# Swapping side chains on a minibinder for threonylcarbamoyl-AMP synthase

A tyrosine, one helical turn from a phenylalanine and surrounded by charged residues, marks this site on threonylcarbamoyl-AMP synthase from Dichelobacter nodosus. All structures and binding effects described here are computed, not measured.

Target sequence: MNEKACWQLPQDKESVYRHIFAGGVFAYPTEAVYGLGGNPADERAVCEILRLKGRTAAKGLIMVAGNWAQCCGWVSGVSKRDQAEMMDWAGDYPTTFIVYAGEKLCAHVATADGKTAIRISQHPLIQELCALIGQPLLSTSANLSGQEPARSVAAVRQYFPDLPMVLGALGAAERPSRIIDWHSRQVIRA

Starting binder, 71 residues: GITEDELIDLFYQYAMEVMDSYFAFKRKVRRAAGYDNEEVNAILDAKEDKLVDTLLEQFEELVREYREANA

Predicted structure:
Amino acid sequence: MNEKACWQLPQDKESVYRHIFAGGVFAYPTEAVYGLGGNPADERAVCEILRLKGRTAAKGLIMVAGNWAQCCGWVSGVSKRDQAEMMDWAGDYPTTFIVYAGEKLCAHVATADGKTAIRISQHPLIQELCALIGQPLLSTSANLSGQEPARSVAAVRQYFPDLPMVLGALGAAERPSRIIDWHSRQVIRA
Amino acid sequence: GITEDELIDLFYQYAMEVMDSYFAFKRKVRRAAGYDNEEVNAILDAKEDKLVDTLLEQFEELVREYREANA
């Protein structure tokens, strides 16, 4: 039986950090499904996620963060007043905001019109991961393009048998996050 | 004083900031030289690898020195 990297925080924080630091991709639980993560500034990580999912474009690739302070330089046009209003609007349900991209973001993650998607997550593991690295983390569902998102470790292993994982529990969300374009206030997905 | 865990966390954040700055530099050079310029890309990738190794060496030294000072 060959080992596969299955990390627990905090005891494996150095291994997790070295992996992210080297442009590595890993699976981790989120509010509803398992996600794939990496450094949003690192073209190697973005390209590897696209390869793993069998895609040529970063469609559906977002950032997650533990708080707005971590987002400085990763998004733009989001004042402190906007931040407060966004969190009031979102309430307790996972919400993804489409905003203008900041200068730190890898170009492949931003859309052609310079926008990106960010979710501020209260999920304990996401909070811990983002606090560890001091910045947002890439996020997209852990599945091959066009297939069902993984909701178990076994499903992740079926899709990505050699992919490292950070262990933890899925959150309680049953549906995908809401999506709102903050600039236009258009609700994309309720 | 600072705990070992706090020191490690601060170093990781510093190292991530260094790498993100290099990625920004790398993107600027690739834009100027052409994204398909194999010679330039190879040089940038080699420097990236060296920077990663250097930061990891600095990390190991920092942790060792902290432990010696607090033994």

Each mutant carries one swap in the binder and is compared with the baseline, the best design so far.

## Arg27 to Trp

The starting binder has no reliable pose on the target, so its contacts are unknown. If Trp replaces Arg27 in helix 1, does the predicted hold change?

Yes, it loosens. The mutant also lacks a reliable pose, so contacts cannot say why.

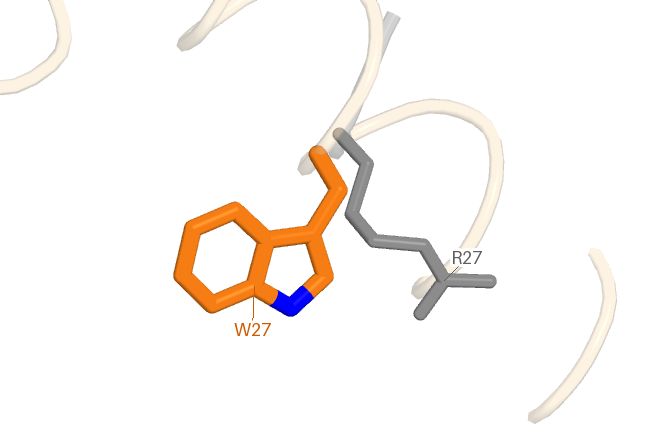
Arg27 to Trp, overlaid on the new pose, with the old side chain gray, the new one orange and no target residue (otherwise blue) in range. Only one of the repeated predictions is pictured each time, with dashes for its possible hydrogen bonds; the description keeps to bonds found in a majority of the models.

## Met19 to Tyr

Does predicted binding drop when Met19, in helix 1, becomes Tyr?

Yes, it drops, and the binder's placement stays uncertain.

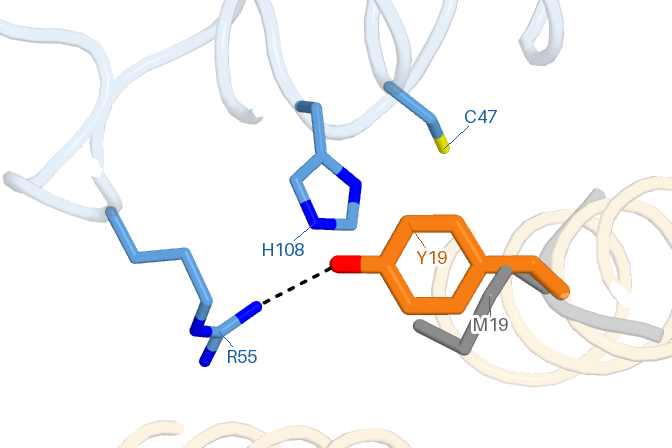
Met19 to Tyr, overlaid near target Cys47, Arg55 and His108.

## Phe23 to Arg

Would Arg in place of helix 1's Phe23 make the modelled binding any different?

Yes, weaker, with no dependable structure to explain it.

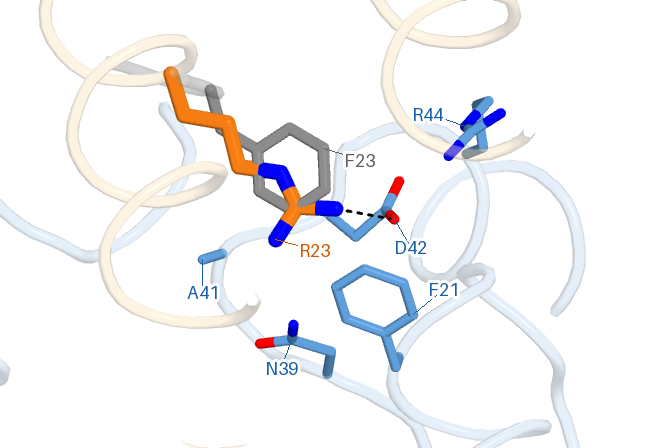
Phe23 to Arg, with target Phe21, Ala41 and Asp42.

## Val52 to Phe

What does enlarging Val52 to Phe, in helix 2, do to the complex?

It is predicted to weaken it. The pose remains unresolved.

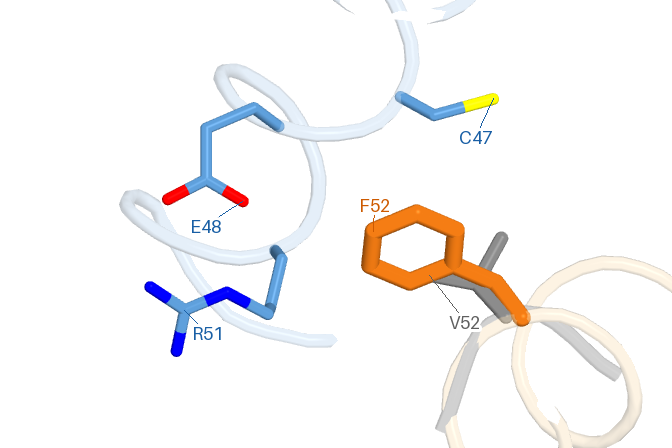
Val52 to Phe, overlaid near target Cys47, Glu48 and Arg51.

## Ala15 to Arg

Is Ala15 to Arg, in helix 1, expected to raise affinity, reduce it or leave it alone?

To reduce it, though no contacts can be assigned.

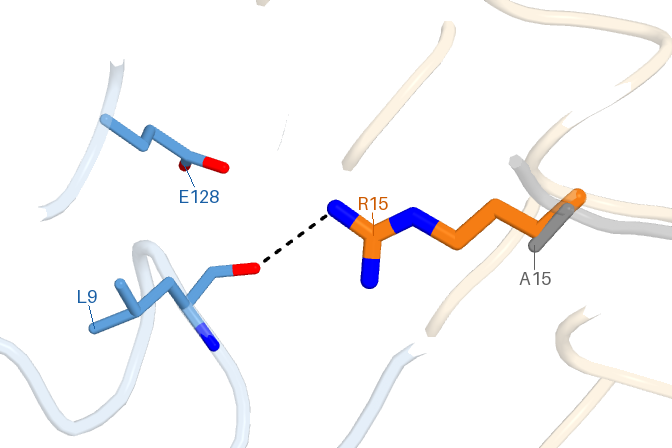
Ala15 to Arg, overlaid near target Leu9 and Glu128.

## Phe23 to Leu

Will the design bind worse with Leu replacing the ring of Phe23?

Yes, the prediction is worse, again without a trustworthy pose.

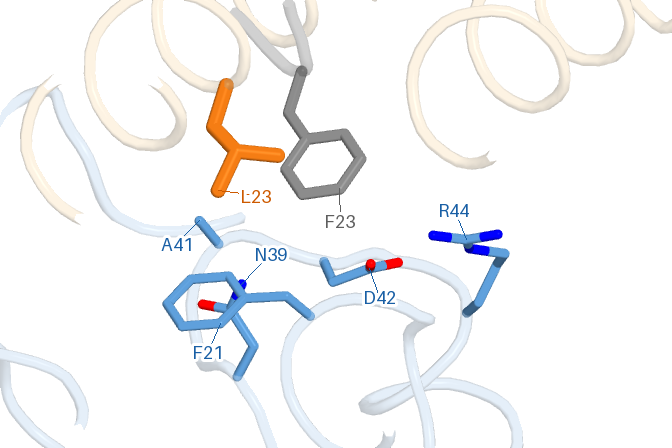
Phe23 to Leu, with target Phe21, Ala41 and Asp42.

## Asp20 to Phe

If helix 1 trades acidic Asp20 for Phe, does the binder hold on differently?

Yes, its computed hold slackens. Where it sits is unclear.

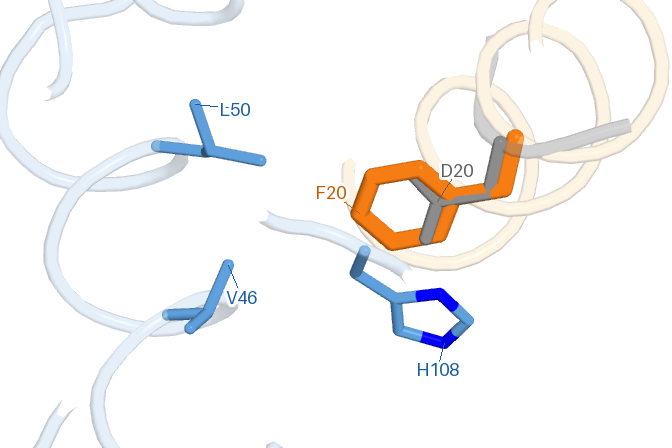
Asp20 to Phe, overlaid near target Val46, Leu50 and His108.

## Ile8 to His

Does predicted binding fall after Ile8, early in helix 1, becomes His?

Yes, it falls, and the structure is too uncertain to suggest a cause.

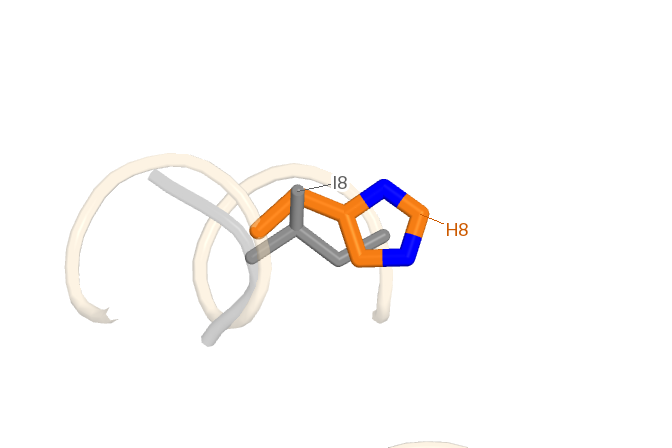
Ile8 to His, overlaid, with no target residue in range.

## Tyr12 to Met

Would Tyr12 to Met, in helix 1, alter how tightly the design binds?

Yes, it is modelled to bind more weakly, with no settled placement.

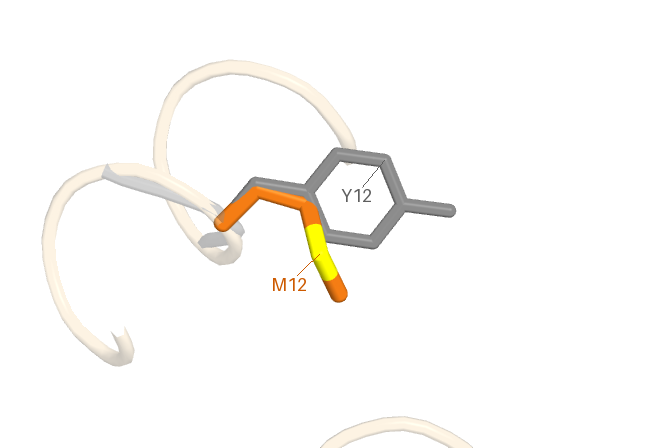
Tyr12 to Met, overlaid, with no target residue nearby.

## Met16 to Asn

What does Met16 to Asn, in helix 1, do to the predicted strength of the complex?

It strengthens it greatly, and this mutant becomes the baseline. In a now well-defined pose, Asn16 hydrogen-bonds to target Tyr17 through both backbone and side chain. It also bonds to the backbone of target Leu132 and rests against target Tyr17 and Ile133. The short amide probably anchors the helix through bonds that methionine's side chain cannot supply.

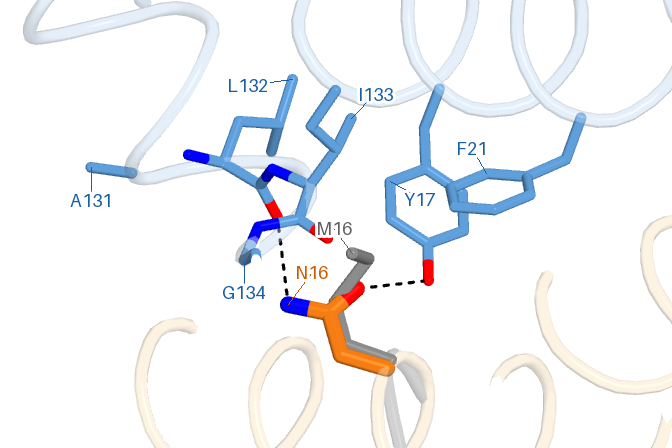
Met16 to Asn, overlaid near target Tyr17, Leu132 and Ile133.

## Phe59 to Leu

Phe59, in helix 2, has no consistent contact with the target. Does Leu there count as helpful, harmful or neutral for predicted affinity?

Slightly helpful, and the swap is kept. Leu59 only grazes target Glu14. Binder Lys26 nears the like-charged target Arg44, and binder Phe23 leaves target Phe21. None of this clearly explains the gain.

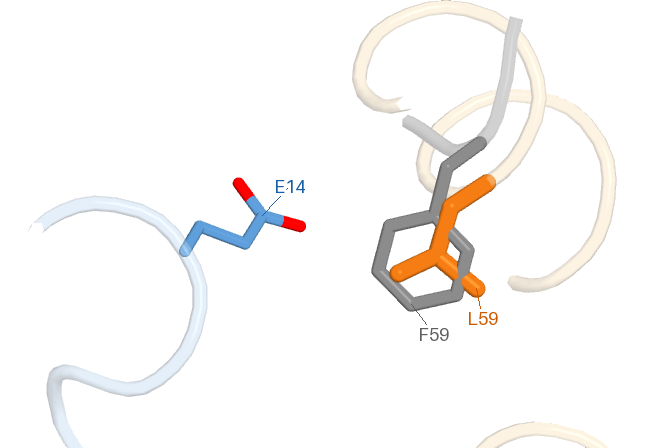
Phe59 to Leu, with target Glu14.

## Met19 to Glu

Binder Met19 lies against target Phe21. Is a Glu mutant expected to bind worse?

Yes, worse. Glu19 still meets the ring, but binder Asp49 and Val52 lose their packing with target Ala22 and Phe21, respectively, and binder Asp36 approaches the like-charged target Glu43. A carboxylate probably suits this aromatic surface less well than methionine does.

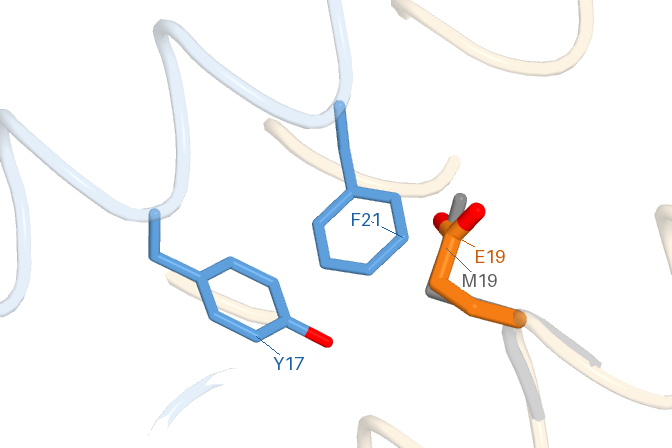
Met19 to Glu, with target Tyr17 and Phe21.

## Asp20 to Gln

Binder Asp20 forms a salt bridge with target Lys104. With Gln swapped in, does the predicted hold change?

Not really, so Asp stays. Gln20 hydrogen-bonds to target Gln135 instead, which may offset the lost bridge.

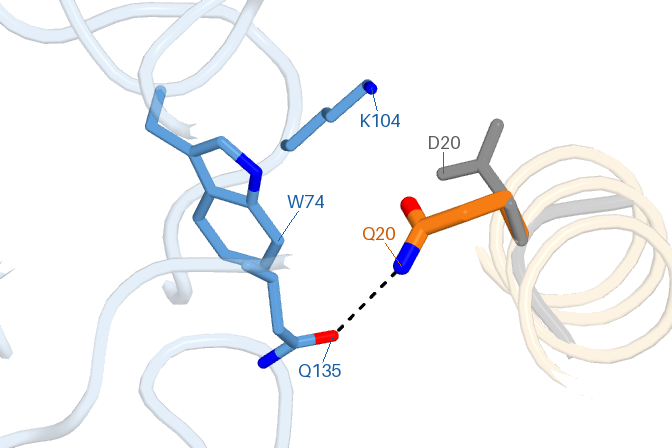
Asp20 to Gln, with target Trp74, Lys104 and Gln135.

## Glu48 to Gln

Glu48, in helix 2, forms a salt bridge with target Arg44 but sits near the negative target Asp42. Does predicted binding go down with Gln?

No, it goes up, and the swap joins the baseline. Gln48 hydrogen-bonds to target Asp42 and the backbone of target Phe21, while binder Leu56 gains contact with target Tyr17. Replacing a repelled charge with a hydrogen-bond donor seems worth more than the salt bridge.

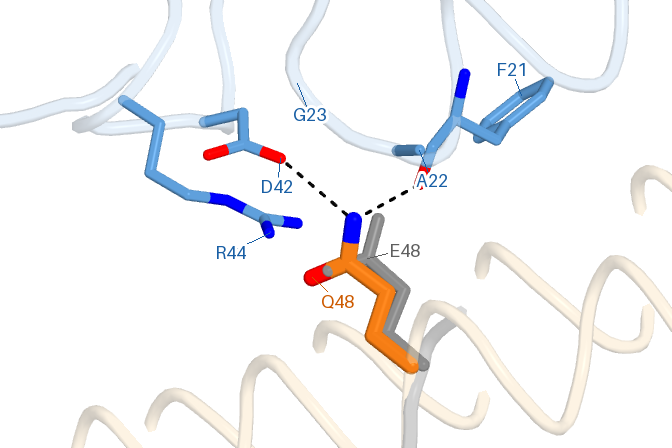
Glu48 to Gln, with target Phe21, Asp42 and Arg44.

## Phe23 to Tyr

In this baseline, binder Phe23 touches target Phe21 and Ala41. Would Tyr make it bind any differently?

No, the prediction is essentially unchanged, and Phe stays. Tyr23 keeps both contacts and adds hydrogen bonds to target Asn39 and Asp42. These may only repay the cost of taking its hydroxyl out of water.

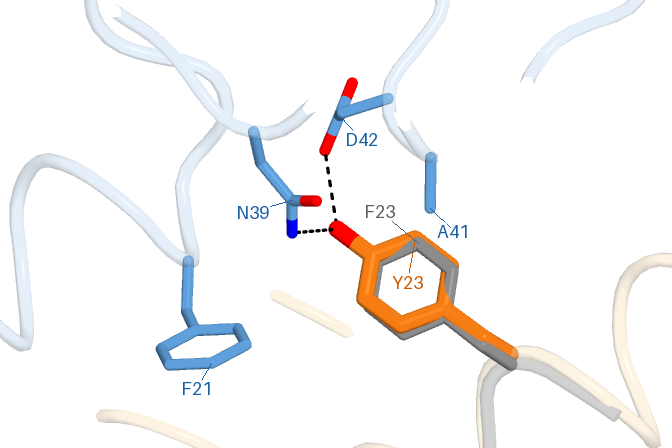
Phe23 to Tyr, with target Phe21, Asn39, Ala41 and Asp42.

## Met19 to Asp

Binder Met19 still leans on target Phe21. What does Asp there do to the modelled complex?

It weakens it. Asp19 touches the ring and hydrogen-bonds to target Tyr17, but binder Asn16 loses its packing and backbone bond with that tyrosine, and binder Gln48 loses its bond to target Asp42. Charge again appears unwelcome here, and new hydrogen bonds from binder Ala15 and Arg27 do not make up the loss.

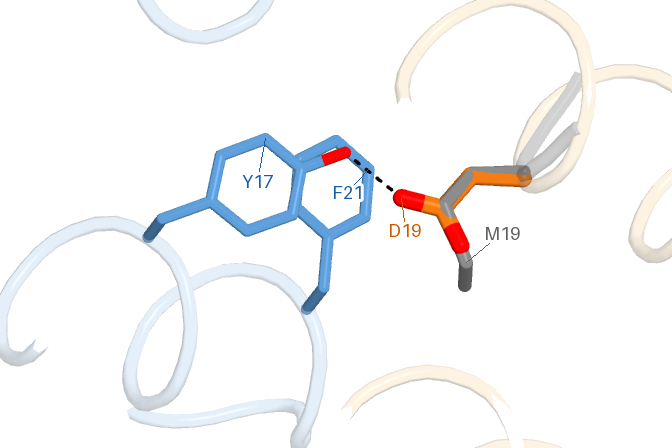
Met19 to Asp, with target Tyr17 and Phe21.

## Glu60 to Asn

Glu60, in helix 2, touches target Glu14 despite their shared charge. Is Asn favorable, unfavorable or neutral for computed affinity?

Neutral, so the baseline stands. Asn60 replaces the repulsion with a hydrogen bond to target Glu14, but water may blunt both interactions at this end of the interface.

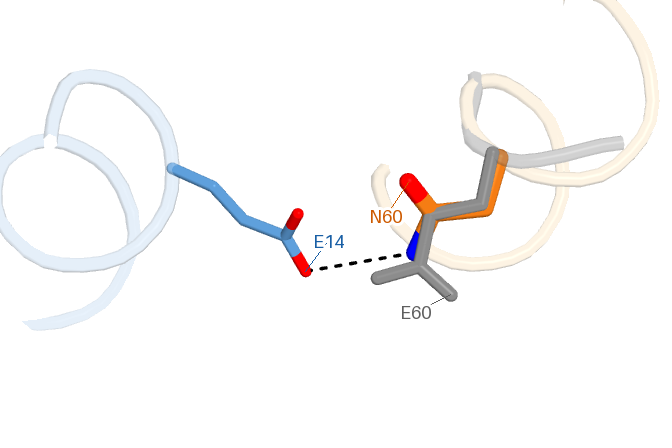
Glu60 to Asn, with target Glu14.

## Leu56 to His

Leu56, in helix 2, nestles among target Glu14, Tyr17 and Arg18. Is the His mutant predicted to bind worse?

Yes, slightly. His56 keeps the first two contacts but misses target Arg18. Binder Asn16 loses its packing and backbone bond with target Tyr17, and binder Val52 parts from target Phe21. The flat, polar ring probably fits less snugly than leucine.

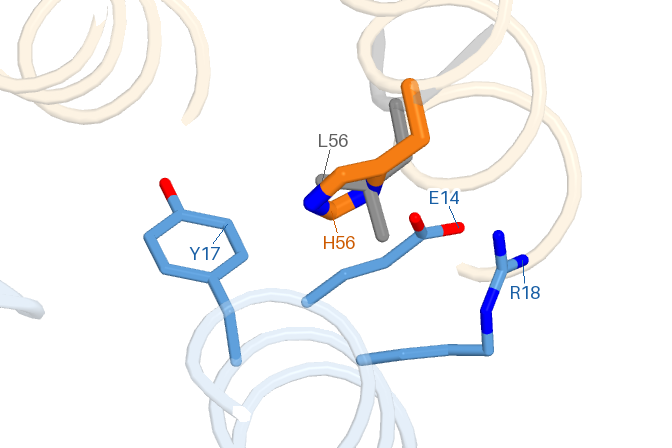
Leu56 to His, with target Glu14, Tyr17 and Arg18.

## What does this target want from a binder?

The best design combines Met16 to Asn, Phe59 to Leu and Glu48 to Gln, and is predicted to bind far better than the start.

Its sequence: GITEDELIDLFYQYANEVMDSYFAFKRKVRRAAGYDNEEVNAILDAKQDKLVDTLLEQLEELVREYREANA

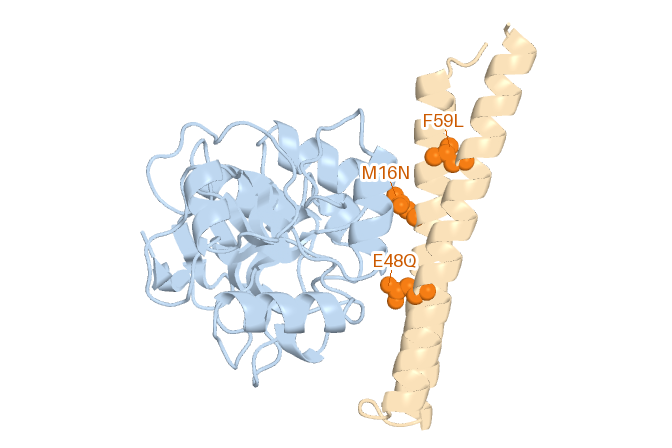
The final complex, with the target pale blue, the binder pale orange and the side chains that differ from the start as orange spheres.

The predictions favor neutral amides at two binder positions. Asn16 brings the largest gain, bonding to target Tyr17 and the backbone of target Leu132 and Ile133, while Gln48 bonds to target Asp42 and the backbone of target Phe21.

Around them, binder Tyr12, Met19, Phe23, Val52 and Leu56 give target Tyr17 and Phe21 a largely nonpolar cover, with Tyr about as good as Phe at position 23. Binder Asp9, Asp20, Arg30, Asp45, Asp49 and Asp53 add salt bridges. Of these, only Asp20 is varied, and Gln serves about equally there.

The predictions argue against acids at binder position 19, a negative charge at 48 and, more mildly, His at 56. They also suggest that an added hydrogen bond is not enough by itself, especially when the swap disturbs the fit between binder Asn16 and target Tyr17.